# Substitutions in a nanobody directed at an AlpA family protein

The target was an AlpA family phage regulatory protein from Acinetobacter.

Target sequence: MSGPYLKTTEVGQRYGGVSGRTLHRWQQTRDFPKPAISYRGGASLWKIEDLEDWEQKQFTQLGTA

Starting nanobody, numbered sequentially rather than by an antibody scheme: QVQLVESGGGLVQAGGSLRLSCAASGFTISTYDSRWYRQAPGKEREWVAAIVANSGSTYYADSVKGRFTISRDNAKNTVYLQMNSLKPEDTAVYYCNVNNLLGANPYIEYWGQGTQVTVSA

All structures and effects described here were computed, and none was confirmed by experiment.

1. The L102→F substitution in CDR3 seemed to do nothing for predicted binding. Neither this design nor the starting nanobody could be placed reliably on the target, so the comparison revealed little about either side chain. The starting sequence remained the working design.

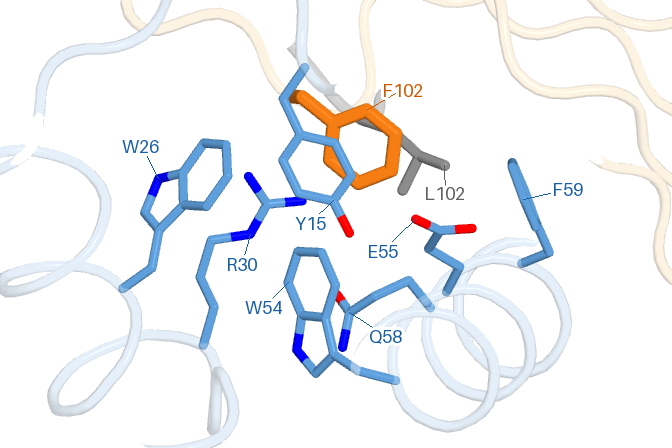
L102→F with target Y15, W54 and F59, showing the old side chain in gray, the new in orange and target residues in blue. Only one of the repeated predictions is pictured each time, with dashes for its possible hydrogen bonds; the text counts only contacts that most of the models share.

2. In the presence of V52→P/L101→I, predicted binding appeared enhanced, and this became the working design. A defined pose emerged, with P52 in CDR2 against target F59. In CDR3, I101 lay against the target's helical Q58, F59 and L62, and its backbone hydrogen-bonded to target R30. Both side chains suited a largely nonpolar surface, but neither could be credited alone.

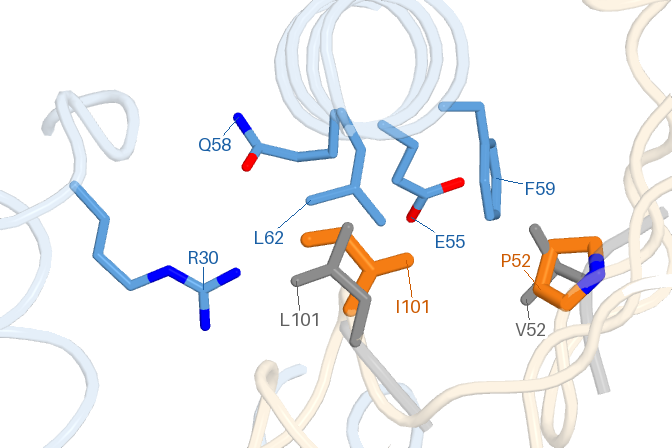
V52→P/L101→I with target R30, Q58, F59 and L62.

3. Applied to the working design, R35→V in CDR1 strongly favored modelled binding and was kept. Arginine had touched target F59 and hydrogen-bonded to its backbone. Valine preserved the packing, while the binder's framework Y37 took over the hydrogen bond. Binder W47 and N99 also gained contacts with target Q56 and L62, respectively. The smaller, uncharged side chain probably let this face settle against the helix.

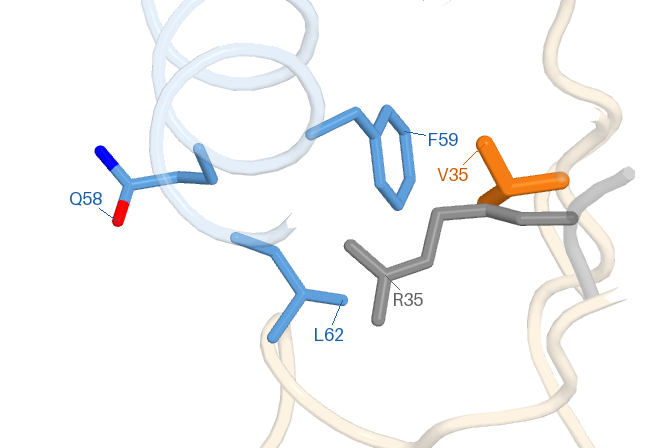
R35→V with target Q58, F59 and L62.

4. The predicted effect of D33→R in CDR1, judged against the working design, was a large reduction in binding. Aspartate had rested against target F59, whereas arginine left no reliable pose. Its greater length or reversed charge may have been responsible, and D33 was retained.

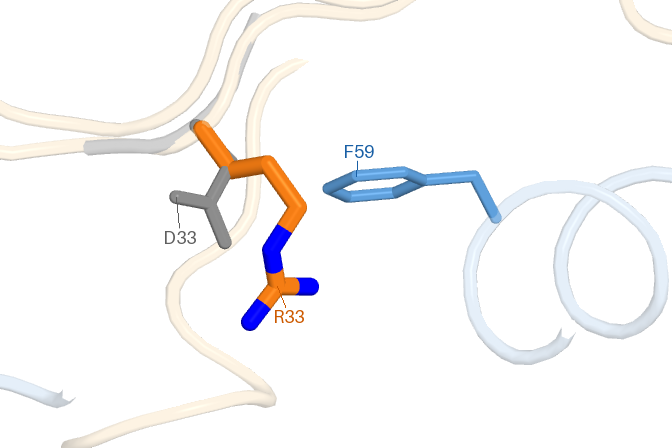
D33→R laid onto the earlier design's pose, with target F59.

5. The Y59→I substitution in CDR2 made little difference to computed binding and was not adopted. The binder's tyrosine had contacted target E52, E55 and F59, with a hydrogen bond to E55. Isoleucine lost the E55 interactions, and binder D33 and P52 lost contact with target F59. A new hydrogen bond from binder W47 to target T60 may have compensated.

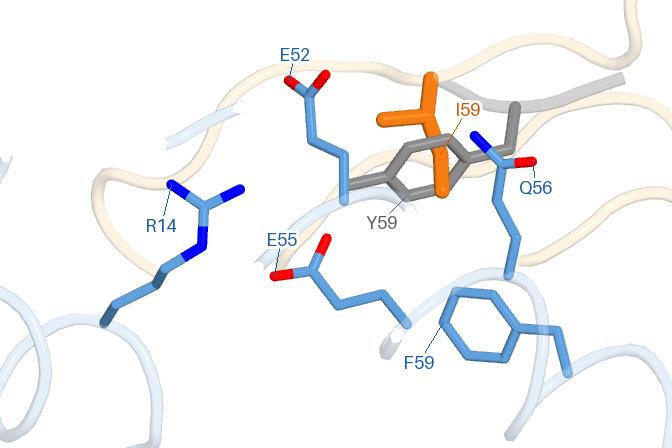
Y59→I with target E52, E55 and F59.

6. With L102→V in CDR3, predicted binding appeared greatly diminished, so leucine stayed. It had nestled among target Y15, W54, E55, Q58 and F59, but the valine design had no dependable placement. Valine is shorter and branches nearer the backbone, so it probably could not fill this aromatic-rich site.

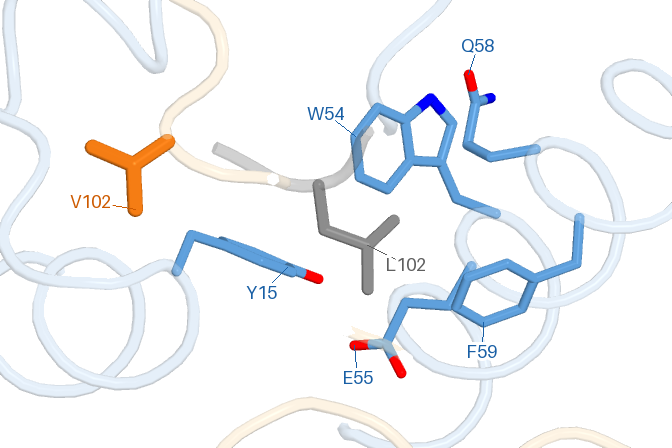
L102→V laid onto the earlier design's pose, with target Y15, W54 and F59.

7. Applied to the working design, I101→T/G103→Y strongly disfavored modelled binding and was discarded. Both original CDR3 residues had made backbone hydrogen bonds to target R30, and I101 had also touched target Q58 and F59. No trustworthy pose remained. Lost nonpolar surface at 101 or added bulk at 103 could have contributed, but the two were not separated.

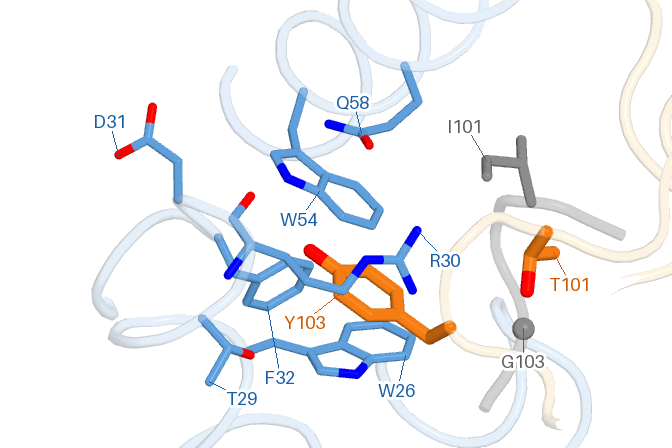
I101→T/G103→Y laid onto the earlier design's pose, with target W26, R30 and Q58.

8. The effect of N105→G on predicted binding was an improvement, and the substitution joined the working design. Neither residue at this CDR3 position made a lasting target contact, so contacts did not explain the gain. Glycine may have allowed a more favorable loop conformation.

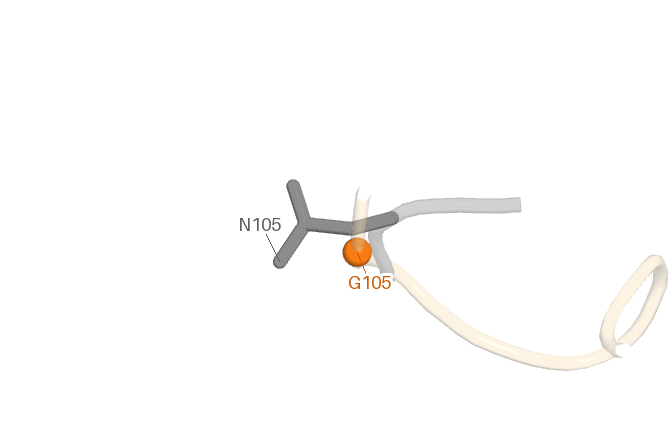
N105→G, with no target residue close enough to draw.

9. The I108→E substitution seemed to leave predicted binding unchanged and was not kept. Neither side chain engaged the target steadily, which may explain why this part of CDR3 tolerated a charge.

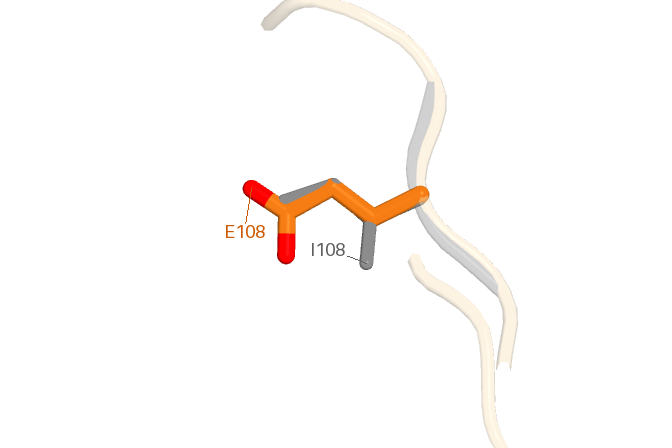
I108→E, with no target residue within drawing range.

10. In the presence of T31→S, computed binding appeared unaffected, and T31 stayed. The substitution removed only a methyl group from a CDR1 position that had no persistent target contact before or after.

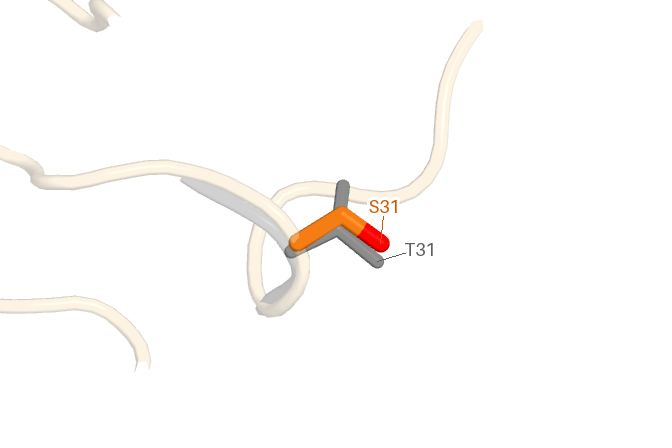
T31→S, with no target residue near enough to show.

11. Applied to the working design, G103→M was predicted to be binding-neutral and was not adopted. The CDR3 glycine's backbone hydrogen bond to target R30 gave way to glancing contacts with target Y15, W26 and R30. Binder S57 also lost its hydrogen bond to target R14. A flexible side chain apparently fitted here without offering a net advantage.

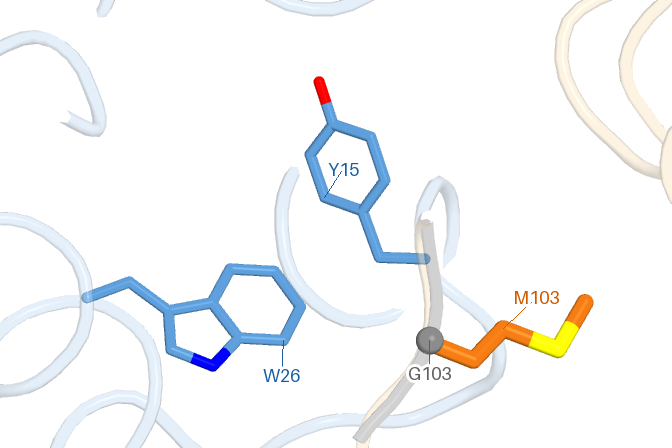
G103→M with target Y15 and W26.

12. The effect of P52→A/I108→E on modelled binding, judged against the working design, was neutral, and neither substitution was kept. Alanine lacked proline's contact with target F59, binder S57 lost a hydrogen bond to target E52, and binder position 108 remained unengaged. Proline thus seemed dispensable in this background.

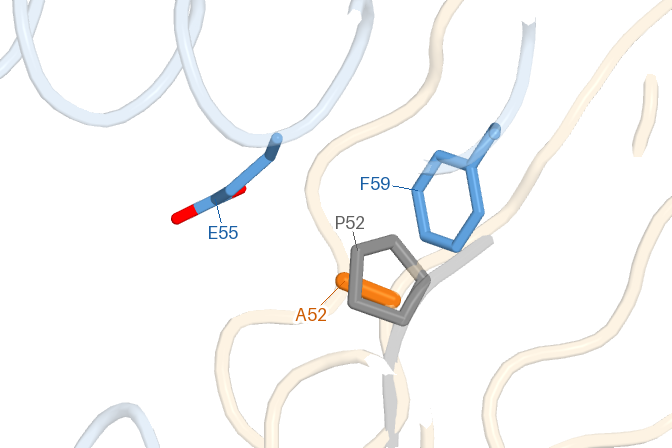
P52→A with target E55 and F59.

13. The A53→K/I108→E pair seemed to do nothing for predicted binding and was set aside. Neither position, in CDR2 and CDR3 respectively, held a steady target contact in either design. Binder N54 and S57 lost their interactions with target R14, suggesting that these contributed little.

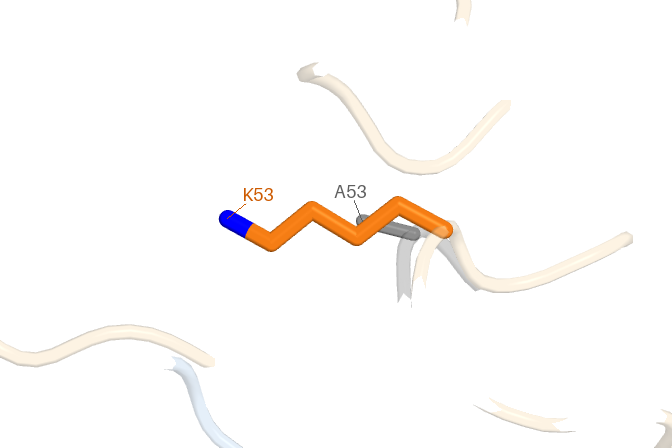
A53→K, with no target residue close enough to draw.

14. With L102→S, predicted binding appeared sharply diminished, and leucine was again retained. Its contacts with target Y15, W54, E55, Q58 and F59 gave way to an uncertain pose. Small, polar serine, like valine before it, probably lacked the nonpolar reach that this site required.

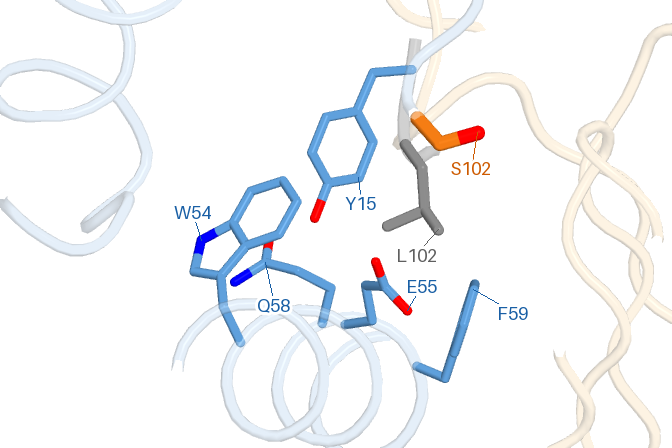
L102→S laid onto the earlier design's pose, with target Y15, W54 and F59.

15. Applied to the working design, Y107→G in CDR3 disfavored computed binding and was rejected. Tyrosine had only grazed target L62, and glycine made no lasting contact. Binder R45 gained a hydrogen bond to the backbone of target G63, while binder Y59 lost contact with target Q56. These shifts did not clearly explain the loss, but tyrosine may have helped to shape the loop.

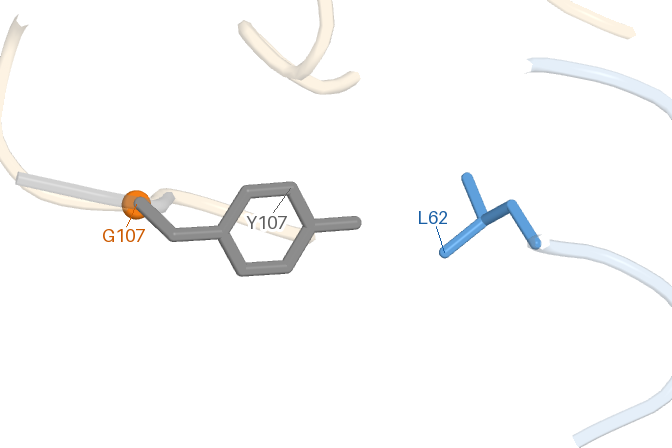
Y107→G with target L62.

16. The predicted effect of N99→M/G103→W in CDR3 was a large reduction in binding, and the pair was dropped. Methionine maintained contact with target L62, while tryptophan met target Y15 but lacked glycine's backbone bond to target R30. Binder Y37 lost its hydrogen bond to target F59 and its contact with target G63, and binder W47 parted from target Q56. Added bulk at either position may have displaced the framework.

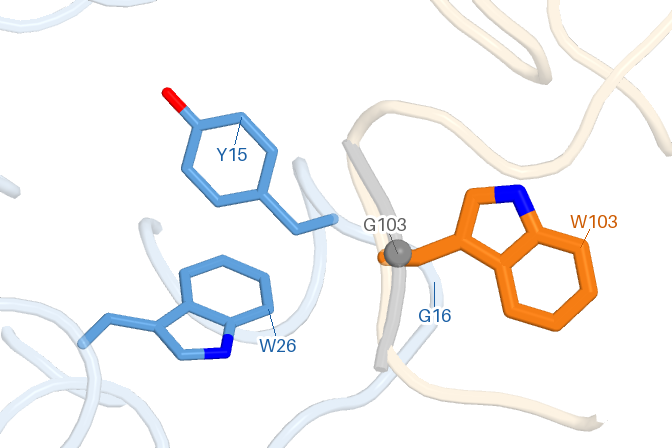
G103→W with target Y15, G16 and W26.

The best design carried R35→V/V52→P/L101→I/N105→G. It had a confidently modelled interface and was predicted to bind far better than the starting nanobody.

Final sequence: QVQLVESGGGLVQAGGSLRLSCAASGFTISTYDSVWYRQAPGKEREWVAAIPANSGSTYYADSVKGRFTISRDNAKNTVYLQMNSLKPEDTAVYYCNVNNILGAGPYIEYWGQGTQVTVSA

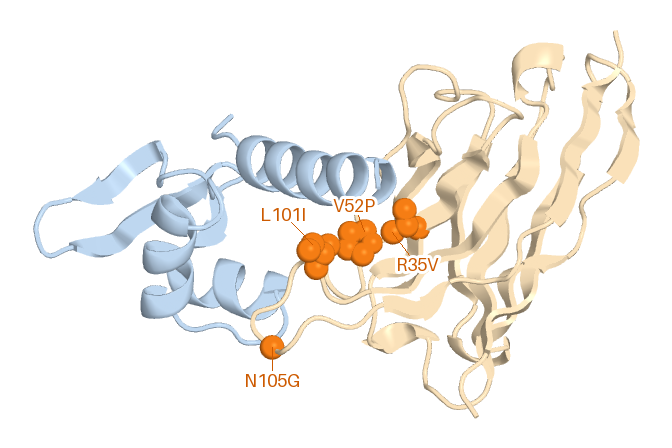
The final complex, with the target in pale blue, the binder in pale orange and side chains differing from the start as orange spheres.

The predictions favored a binder that surrounded target F59 and its helix with close, largely nonpolar packing. In CDR3, leucine at 102 reached target Y15 and W54, isoleucine at 101 lay against the helix, and the backbones of I101 and G103 bonded to target R30. Compact valine was preferred to arginine at binder position 35, alongside the aromatic framework residues Y37, which bonded to the target backbone, and W47. Binder positions 31, 52, 53, 59 and 108 tolerated the substitutions tried, as did 103 with methionine, while glycine was favored at 105. The substitutions to avoid, by these predictions, were arginine at 33, valine or serine at 102, glycine at 107, and the pairs I101→T/G103→Y and N99→M/G103→W.